# A nanobody against an Anaeromyxobacter DUF5666 protein

The binder covers a surface of β-strands and adjoining loops on a DUF5666 domain-containing protein from unclassified Anaeromyxobacter. This surface mixes hydrophobic side chains and glycines with histidines and charged residues. All structures and outcomes here are computed predictions, and none has been measured.

Target sequence: MKRTRTLTLLATLLTAPAAAAHEQGGRAMGVVESVTAQQLVVKTADGHSVAFTVTPETRFFRGEKPARREDVQVGQRAVIRGTHVGERLRADTVKLGAEKAPR

Starting nanobody (VHH): QVQLVESGGGSVQAGGSLRLSCAASGSISSLVYMGWYRQAPGKQRELVAAIALGVFISYADFVKGRFTISRDNAKNTVYLQMNSLKPEDTAVYYCKAKKDYLPLGESSEPYWGQGTQVTVSS

Structure prediction before any mutation:
């Protein structure tokens, strides 16, 4: 069985996601590449794209002030604190840099 | 291309320990995801432990604190320390790696190692 497509693994992951949610959290930094109601993708400094799941519990900040998901813009720097859940990363907090700098 | 080589498997008595290693080589400077999977005869391959971006860790429920995943970023090597082994842990253990961490349809295909046998006798 050498099916490496994630479709099969995705179905398996959906059946057991919550049990591993609190093993170890961490922080990642990147530039926002895309954002939707369910997903935030950042590009890390070494050029890799990483998706984080956005949930209703995900908190957003700009600097030290609360923000909303709708405030996120492509091209902004972001620091994400998250949790690895199965084969997915969940965003717990998203700290945006100051407003997108000109230049 | 990326090549993954597992090592450290073998036979042990129940209650024993093994340490698996997975070394990544080839045209990669960093992998964003590395994980251990296992497959026992007649069963589906299942996640054991994973580490993403070197810092985000998860374990399958059946691990129950017996296994520890870690990564040496300088060597692109991931380890699985397996303690308190049980006969139910008997399986081929596979290493998986990915260069991105994107949804299905947007991500590159994962890389897989050849597997290493772990056998736990009662």
């Amino acid at each position: 069985m050498k099916r490496t497509r994630t479709l099969t693994l995705l179905a398996t992951l959906l059946t057991a996601p919550a049990a591993a949610a609190h093993e170890q959290g961490g922080r990642a930094m990147g530039v926002v590449e895309s954002v939707t109601a369910q997903q935030l993708v950042v590009k890390t400094a070494d050029g890799h794209s990483v998706a984080f799941t956005v949930t209703p519990e995900t908190r957003f900040f700009r600097g030290e002030k609360p923000a909303r998901r709708e405030d996120v813009q492509v091209g902004q720097r972001a620091v994400i604190r998250g949790t690895h859940v199965g084969e997915r990363l969940r965003a717990d907090t998203v700290k945006l840099g100051a407003e997108k700098a000109p230049r | 291309q990326v090549q993954l080589v597992e090592s450290g498997g073998g036979s042990v008595q129940a209650g024993g320990s093994l340490r698996l290693s997975c070394a990544a080589s080839g045209s990669i400077s960093s992998l964003v995801y590395m994980g251990w999977y296992r497959q026992a005869p007649g069963k589906q391959r299942e996640l054991v432990a994973a580490i993403a971006l070197g810092v985000f860790i998860s374990y399958a429920d059946f691990v129950k604190g017996r296994f520890t995943i870690s990564r040496d970023n300088a060597k692109n090597t991931v380890y699985l320390q397996m303690n308190s082994l049980k006969p139910e842990d008997t399986a081929v253990y596979y290493c998986k790696a990915k260069k991105d961490y994107l949804p299905l349809g947007e991500s590159s295909e994962p890389y897989w190692g050849q597997g290493t046998q772990v056998t736990v006798s009662s």

Residues are numbered sequentially along each chain, not by an antibody scheme. Each step mutates the working design, meaning the best so far, and is compared with it. Mutations carry forward only where stated.

## CDR2 and CDR3 along the target's strands

Step 1 changes phenylalanine 56 to proline and isoleucine 57 to threonine, and scores far below the starting design. In the binder's CDR2 loop, Phe56 lies against the target's Gly25 to Ala28 stretch, Phe52, Gly82, His84 and Leu89, while Ile57 pairs its backbone with target Gln24. The variant has no reliable placement. Losing the broad aromatic ring is a plausible cause, as is proline's constraint on the backbone.

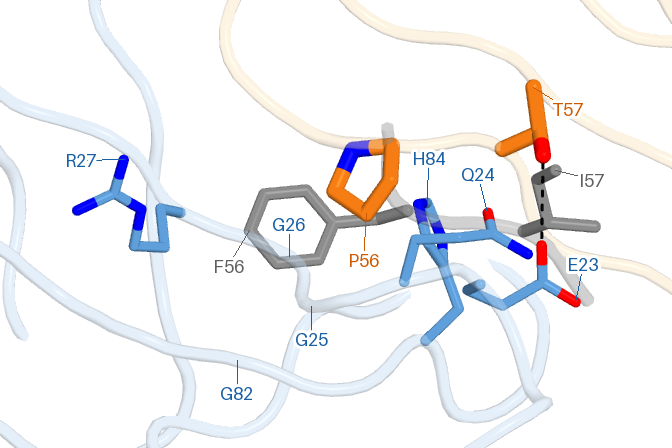
Phenylalanine 56 to proline and isoleucine 57 to threonine near target Gln24, Gly26 and His84, with old side chains gray, new ones orange and target residues blue. Here and below, any dashes link polar atoms that lie close in one sampled model; the discussion ignores those that don't recur across predictions.

Step 2 combines leucine 53 to glycine, isoleucine 57 to valine, leucine 104 to tyrosine and glutamate 109 to aspartate, and strongly underperforms in silico. Binder Leu53 rests on target Val50, whereas binder positions 104 and 109 make no lasting contact. The new pose is uncertain, but glycine may both remove hydrophobic packing and loosen CDR2.

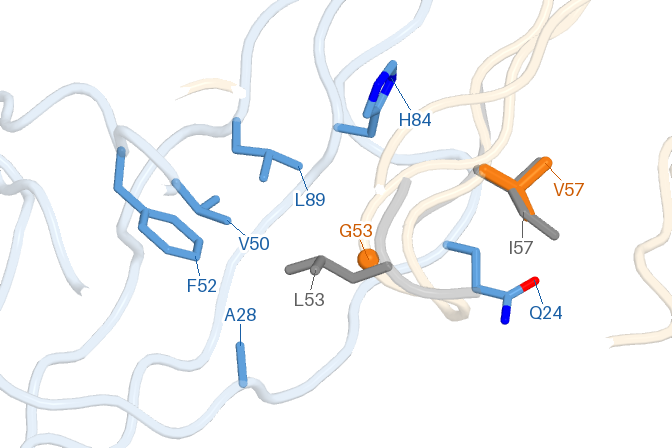
Isoleucine 57 to valine and leucine 53 to glycine, overlaid on the earlier pose near target Gln24 and Val50.

Step 3, aspartate 100 to threonine with proline 103 to glycine, is predicted to destabilize the complex. Binder Asp100 only grazes target Ser49, while Pro103 sits against target Gln39 and Ala51. Exchanging a rigid ring for glycine could cost CDR3 its shape, though there is no dependable structure to confirm this.

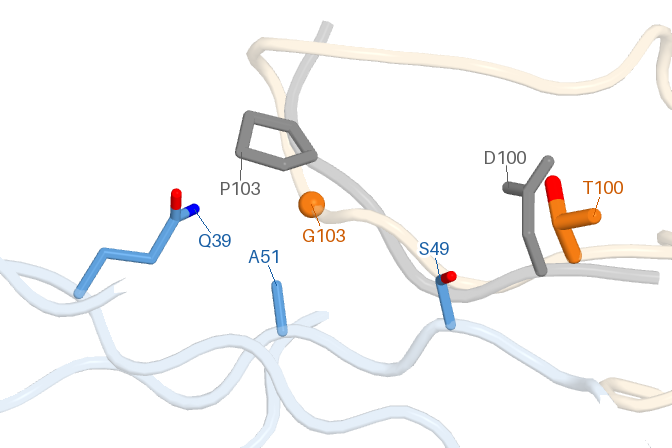
Proline 103 to glycine and aspartate 100 to threonine beside target Gln39, Ser49 and Ala51.

Step 4 makes valine 32 to alanine, leucine 53 to arginine, aspartate 100 to threonine and proline 103 to alanine, and scores far below the working design. The alanines shrink side chains that meet target His48, Gln39 and Ala51, and arginine brings charge to a position facing target Val50. Any of these could explain why the variant cannot be placed with confidence.

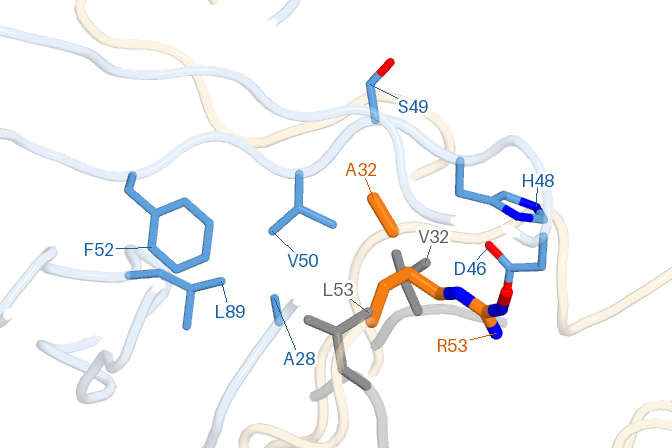
Leucine 53 to arginine and valine 32 to alanine near target His48, Val50 and Phe52.

Step 5 brings leucine 53 to glycine, isoleucine 57 to arginine, aspartate 100 to glutamate and leucine 104 to histidine, and underperforms by a wide margin in silico. No clear pose emerges. The leucine that covers target Val50 is again missing, although the accompanying mutations prevent singling it out.

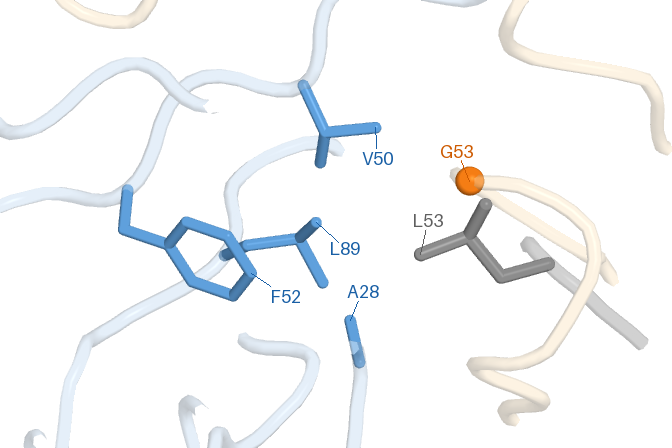
Leucine 53 to glycine beside target Ala28, Val50, Phe52 and Leu89.

## CDR3 and the surface around target His84

Step 6 changes aspartate 100 to glycine, tyrosine 101 to phenylalanine, leucine 102 to phenylalanine and proline 110 to valine, and scores below the working design. Binder Tyr101 packs among target Val50, His84, Glu87, Arg88 and Leu89, with hydrogen bonds to His84 and the backbone of Glu87 and Arg88. Phenylalanine lacks its hydroxyl, but with the pose unresolved, added flexibility at binder position 100 or bulk at 102 could equally be responsible.

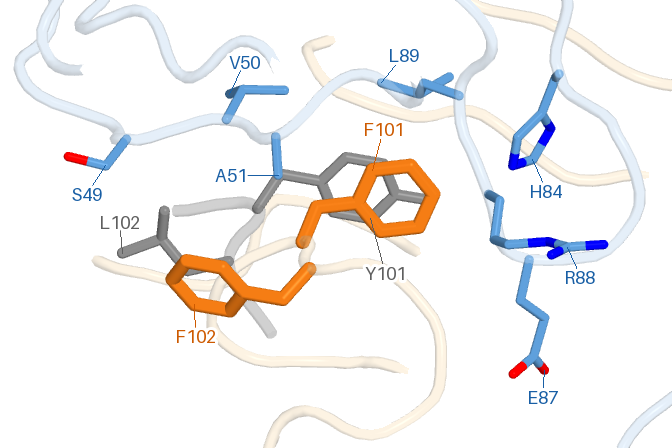
Tyrosine 101 to phenylalanine and leucine 102 to phenylalanine near target Ser49, His84 and Glu87.

Step 7 changes serine 29 to phenylalanine, serine 30 to threonine, serine 58 to glycine and tyrosine 101 to valine, and scores above the working design. Binder Val101 keeps a backbone pairing with target Ala51 but gives up the tyrosine's side-chain bonds, and Gly58 loses the serine's hydrogen bond to target His84.

In exchange, binder Thr30 gains packing and a backbone hydrogen bond with target His48. Binder Tyr33 now touches target His84, Phe56 trades packing on that histidine for a backbone hydrogen bond, and Lys98 forms a salt bridge with target Glu87. Binder Phe29 has no steady partner in this model. The tyrosine's network appears replaceable in this combination, and all four mutations carry forward with shared credit.

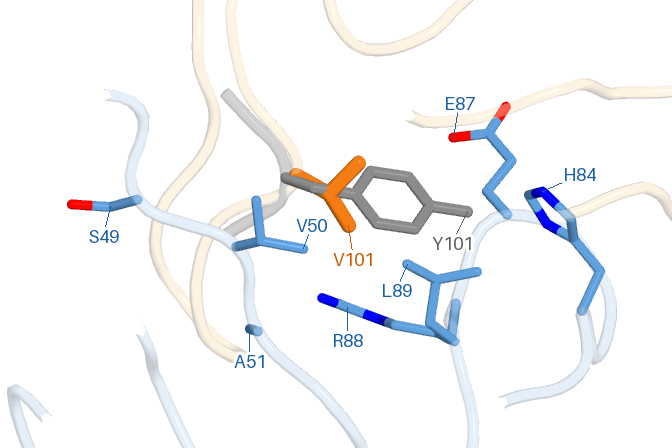
Tyrosine 101 to valine beside target Val50, Ala51, His84 and Glu87.

## The patch around target Val50 and its borders

Step 8, leucine 53 to tryptophan with serine 108 to asparagine, strongly outperforms the working design in silico. Where leucine reaches only target Val50, the tryptophan spreads across target Ala28, Met29, Gly30, Val42, Thr44, Val50 and Phe52. A large, flat ring suits such a patch, where small residues leave room beside hydrophobic ones. Binder Thr30 also gains a hydrogen bond to target Asp46, and Val101 settles against target Val50. Since binder Asn108 makes no stable contact, Trp53 is the likelier source of the gain. Both mutations are kept.

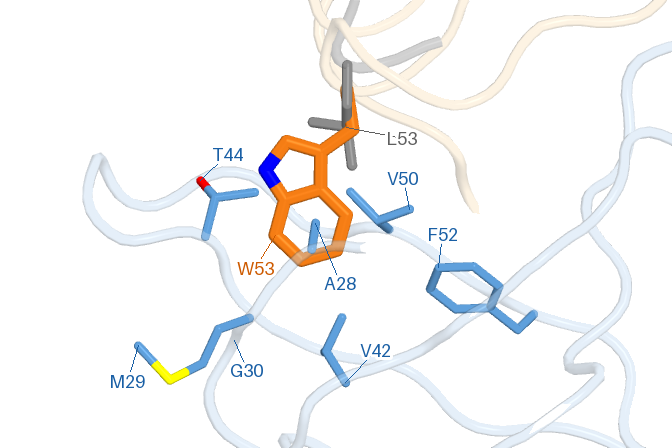
Leucine 53 to tryptophan among target Ala28, Gly30, Val42, Val50 and Phe52.

Step 9, proline 103 to valine with leucine 104 to methionine, is predicted to destabilize the complex greatly. Binder Pro103 and Leu104 lie against target Ala51 and Arg88 respectively, but the valine merely brushes target Gln39 and the methionine finds no regular partner. Binder Thr30 also loses target Asp46, and Trp53 loses target Val42, suggesting that changes in CDR3 shift how the other loops sit.

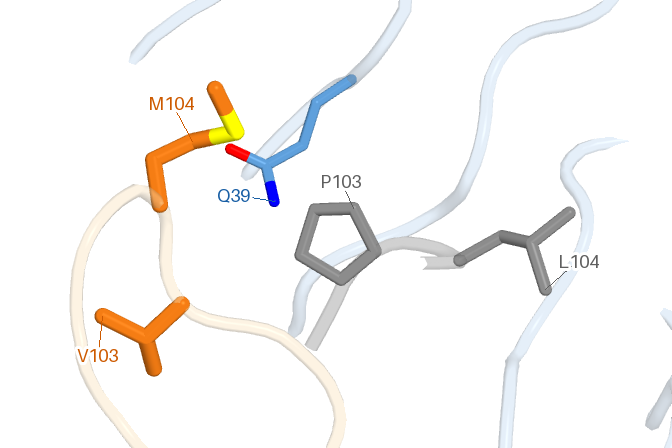
Proline 103 to valine and leucine 104 to methionine near target Gln39, with the old binder overlaid on the new pose.

Step 10 pairs tyrosine 33 to phenylalanine with tyrosine 59 to aspartate, and scores far below the working design. Binder Tyr33 leans on target His84 and Glu87, polar neighbours that may favor its hydroxyl. Binder Tyr59 has no consistent contact at this stage, and the variant's pose is too uncertain to separate the effects.

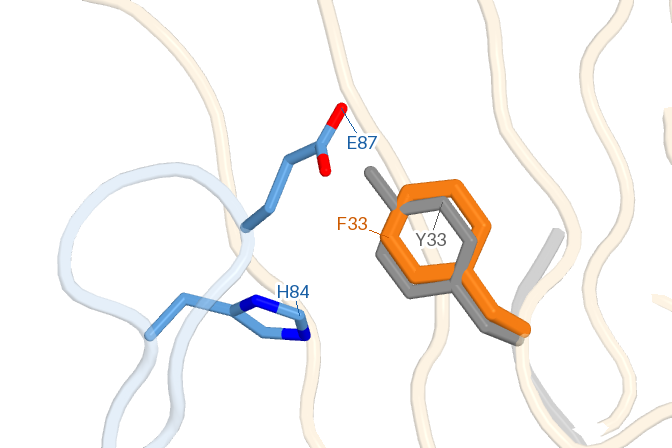
Tyrosine 33 to phenylalanine, overlaid on the earlier pose beside target His84 and Glu87.

Step 11 combines tyrosine 33 to phenylalanine, tryptophan 53 to arginine, valine 101 to tyrosine and proline 103 to valine, and markedly underperforms in silico. It yields no trustworthy placement. Arginine is large, but its flexible, charged side chain is probably a poor substitute for tryptophan over target Val42, Val50 and Phe52.

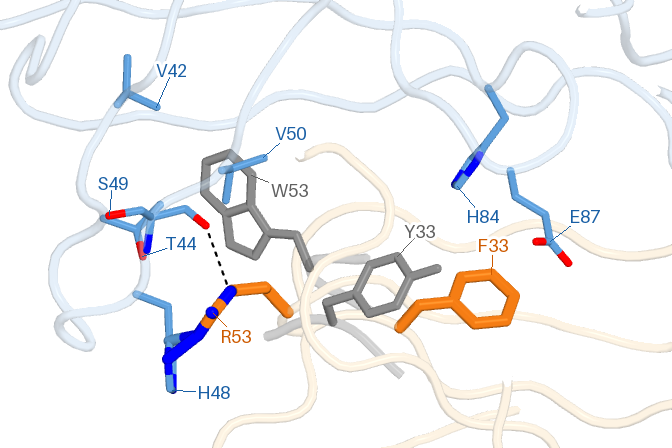
Tryptophan 53 to arginine and tyrosine 33 to phenylalanine near target Val42, Val50, His84 and Glu87.

With tryptophan 53 to valine and proline 103 to phenylalanine, step 12 scores far below the working design. Binder Val53 retains only target Val50, while Phe103 reaches target Gln39, Ala51, Thr53 and Arg88. The bonds from binder Thr30 to target Asp46 and His48 disappear, as does the binder's Lys98 salt bridge. Wider packing at position 103 apparently cannot repay these losses.

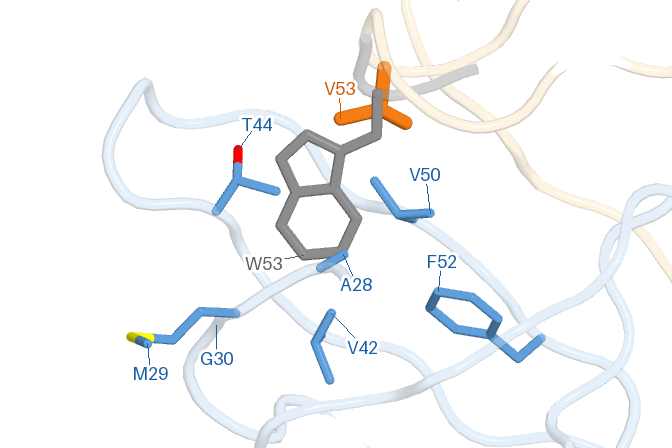
Tryptophan 53 to valine among target Ala28, Val42, Val50 and Phe52.

## CDR2 beside target Gly26, His84 and Leu89

Step 13 makes phenylalanine 29 to arginine, phenylalanine 56 to tyrosine, glycine 58 to arginine and leucine 104 to threonine, and is predicted to be strongly destabilizing. In the working design, binder Phe29 now meets target His48, Phe56 fits among target Ala28, Phe52, Gly82 and Leu89, and Gly58 skims target His84. An added hydroxyl or a long arginine could crowd this region, though the variant's position is undetermined.

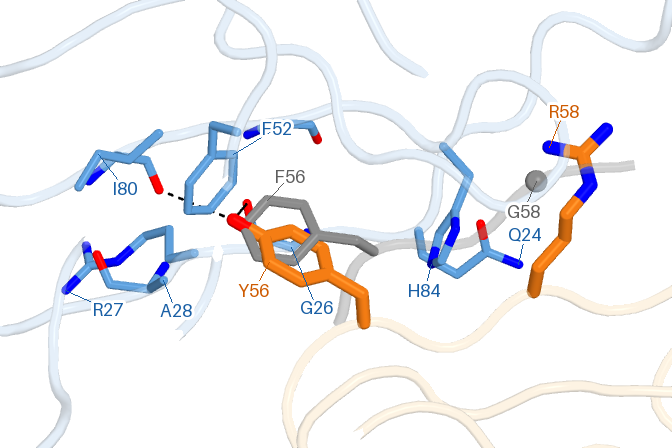
Phenylalanine 56 to tyrosine and glycine 58 to arginine near target Ala28, Phe52, Gly82 and His84.

Step 14 changes phenylalanine 29 to isoleucine, valine 55 to leucine, lysine 98 to threonine and proline 103 to threonine, and scores far below the working design. The original residues contact target His48, Gly26, Glu87 and Ala51 respectively. Threonine cannot reproduce the lysine's salt bridge, but without a credible pose the cause stays open.

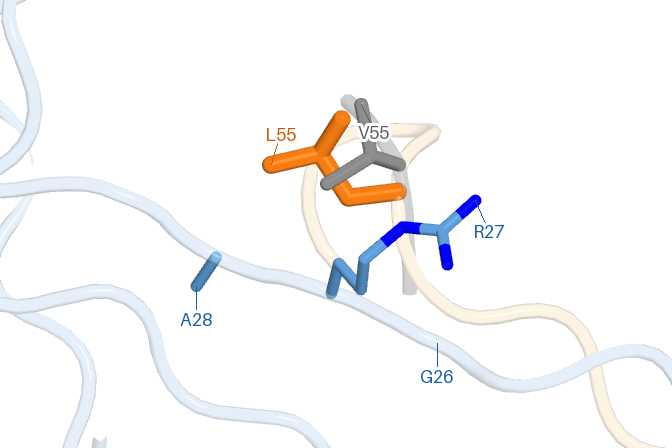
Valine 55 to leucine beside target Gly26, Arg27 and Ala28.

Step 15, alanine 52 to aspartate with tyrosine 59 to glutamate, heavily underperforms in silico. Binder Ala52 touches target Leu89, where burying a carboxylate would probably be costly. The variant has no settled pose, and the change at binder position 59 may contribute too.

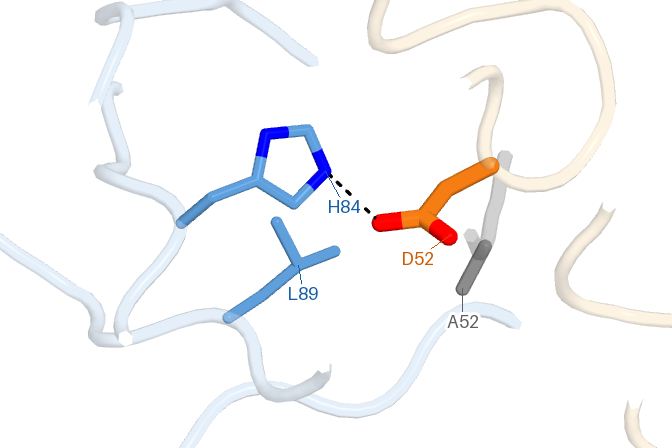
Alanine 52 to aspartate beside target His84 and Leu89.

Step 16 brings isoleucine 51 to phenylalanine, glycine 58 to serine, tyrosine 59 to glutamine and lysine 96 to proline, and is predicted to destabilize the complex severely. Binder Ile51 and Gly58 only graze target His84, whereas Lys96 forms a salt bridge with target Glu87. Proline removes that charge and may distort the binder's own strand, which could account for the uncertain placement.

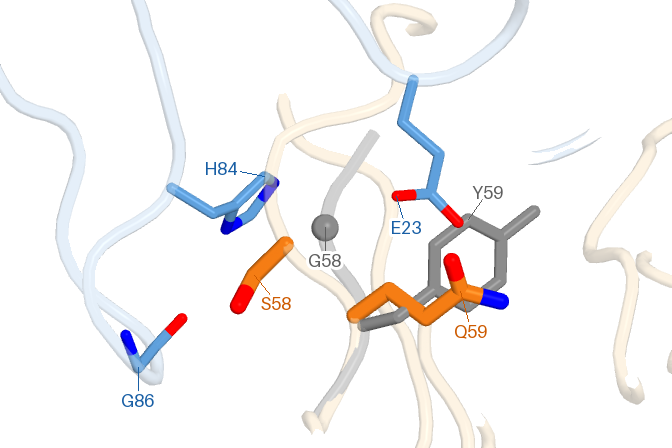
Glycine 58 to serine and tyrosine 59 to glutamine, overlaid on the earlier pose near target Glu23, His84 and Gly86.

Step 17, alanine 52 to valine with leucine 102 to proline, is predicted to stabilize the complex. Binder Val52 keeps target Leu89 and also reaches His84, consistent with a small nonpolar side chain filling spare room. Binder Pro102 and Leu104 gain backbone hydrogen bonds to target Arg88 and Gln39 respectively, perhaps because proline holds CDR3 in a suitable shape. Binder Lys98 loses its salt bridge, and Pro103 leaves target Ala51. Both mutations carry forward, their separate contributions unknown.

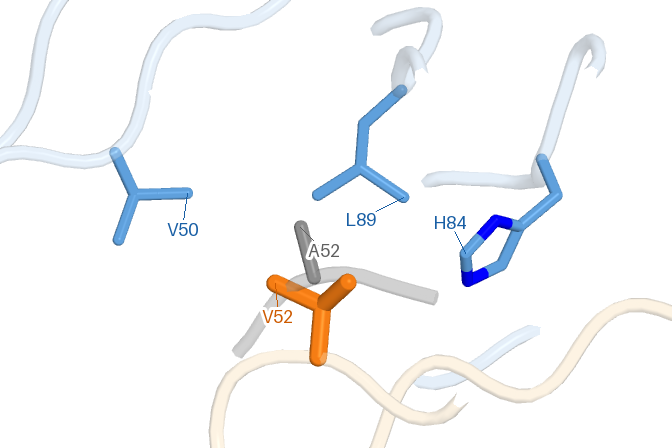
Alanine 52 to valine beside target Val50, His84 and Leu89.

## The flanks of the interface

Step 18, tyrosine 33 to serine with lysine 99 to tryptophan, scores far below the working design. Binder Tyr33 rests against target Glu87, and Lys99 makes a backbone hydrogen bond to target His48. The pose is unreliable, but serine probably forfeits the packing, and tryptophan's bulk may displace the backbone.

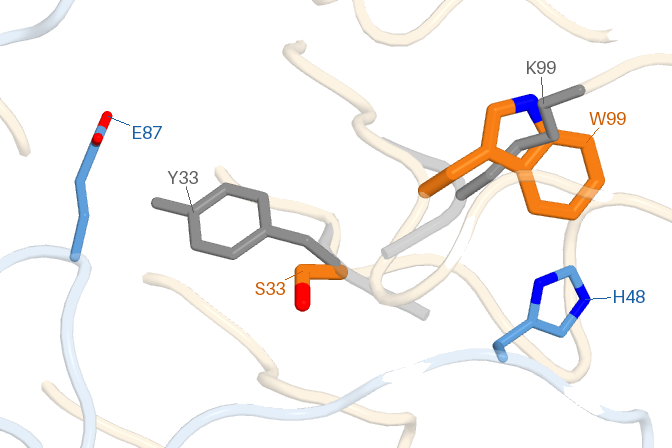
Lysine 99 to tryptophan and tyrosine 33 to serine, overlaid on the earlier pose near target His48 and Glu87.

Step 19, tyrosine 59 to aspartate with proline 110 to asparagine, greatly underperforms in silico. Neither original residue holds a steady contact with the target, and the variant cannot be reliably positioned, so the contacts do not explain this result.

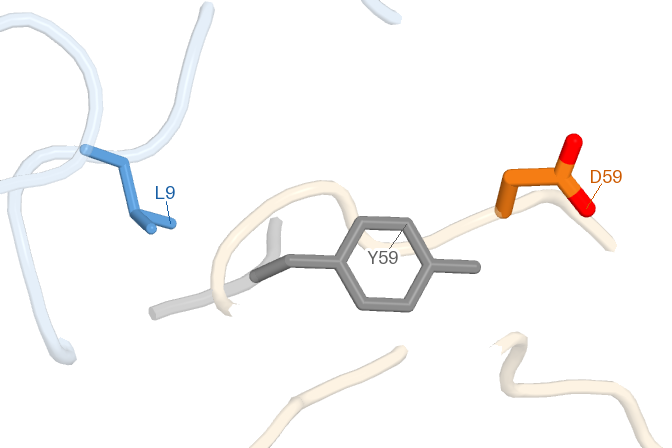
Tyrosine 59 to aspartate, overlaid on the earlier pose with target Leu9.

## The interface as a whole

The best design comes from step 17 and scores far above the start, with a confidently predicted interface. It carries Phe29, Thr30, Gly58 and Val101 from step 7, Trp53 and Asn108 from step 8, and Val52 and Pro102 from step 17.

Its sequence: QVQLVESGGGSVQAGGSLRLSCAASGSIFTLVYMGWYRQAPGKQRELVAAIVWGVFIGYADFVKGRFTISRDNAKNTVYLQMNSLKPEDTAVYYCKAKKDVPPLGESNEPYWGQGTQVTVSS

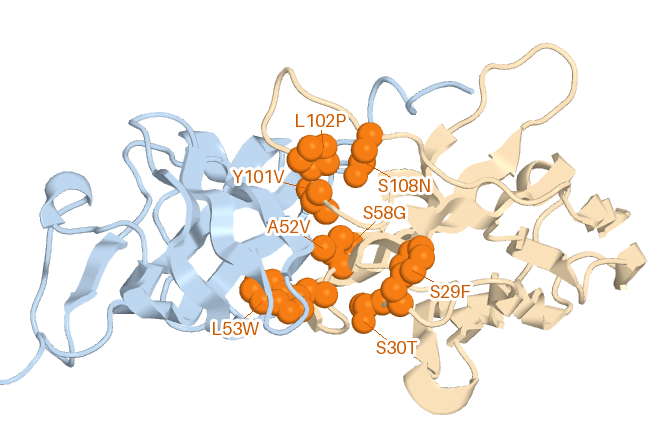
The whole final complex, with the target pale blue, the binder pale orange and side chains that differ from the start as orange spheres.

The predictions favor a hydrophobic CDR2: tryptophan at binder position 53 over the target's Val50 patch, phenylalanine at 56 against target Ala28 and Phe52, and valine at 52 beside target His84 and Leu89. In CDR3 they favor backbone pairing from Val101 to target Ser49 and Ala51, followed by prolines at 102 and 103. Around this core, binder Thr30, Val32, Lys99 and Asp100 engage target His48, while binder Tyr33, Tyr37 and the positively charged Lys96 meet target Glu87.

The predictions disfavor designs with small or charged residues at binder position 53, an acid at 52, or replacements for Tyr33, Phe56 or Pro103. Every design that replaces binder Tyr59 also fares poorly, despite its lack of a steady contact in those working designs. All of these mutations come in combinations, so each is a reason for caution whose individual cost remains unknown.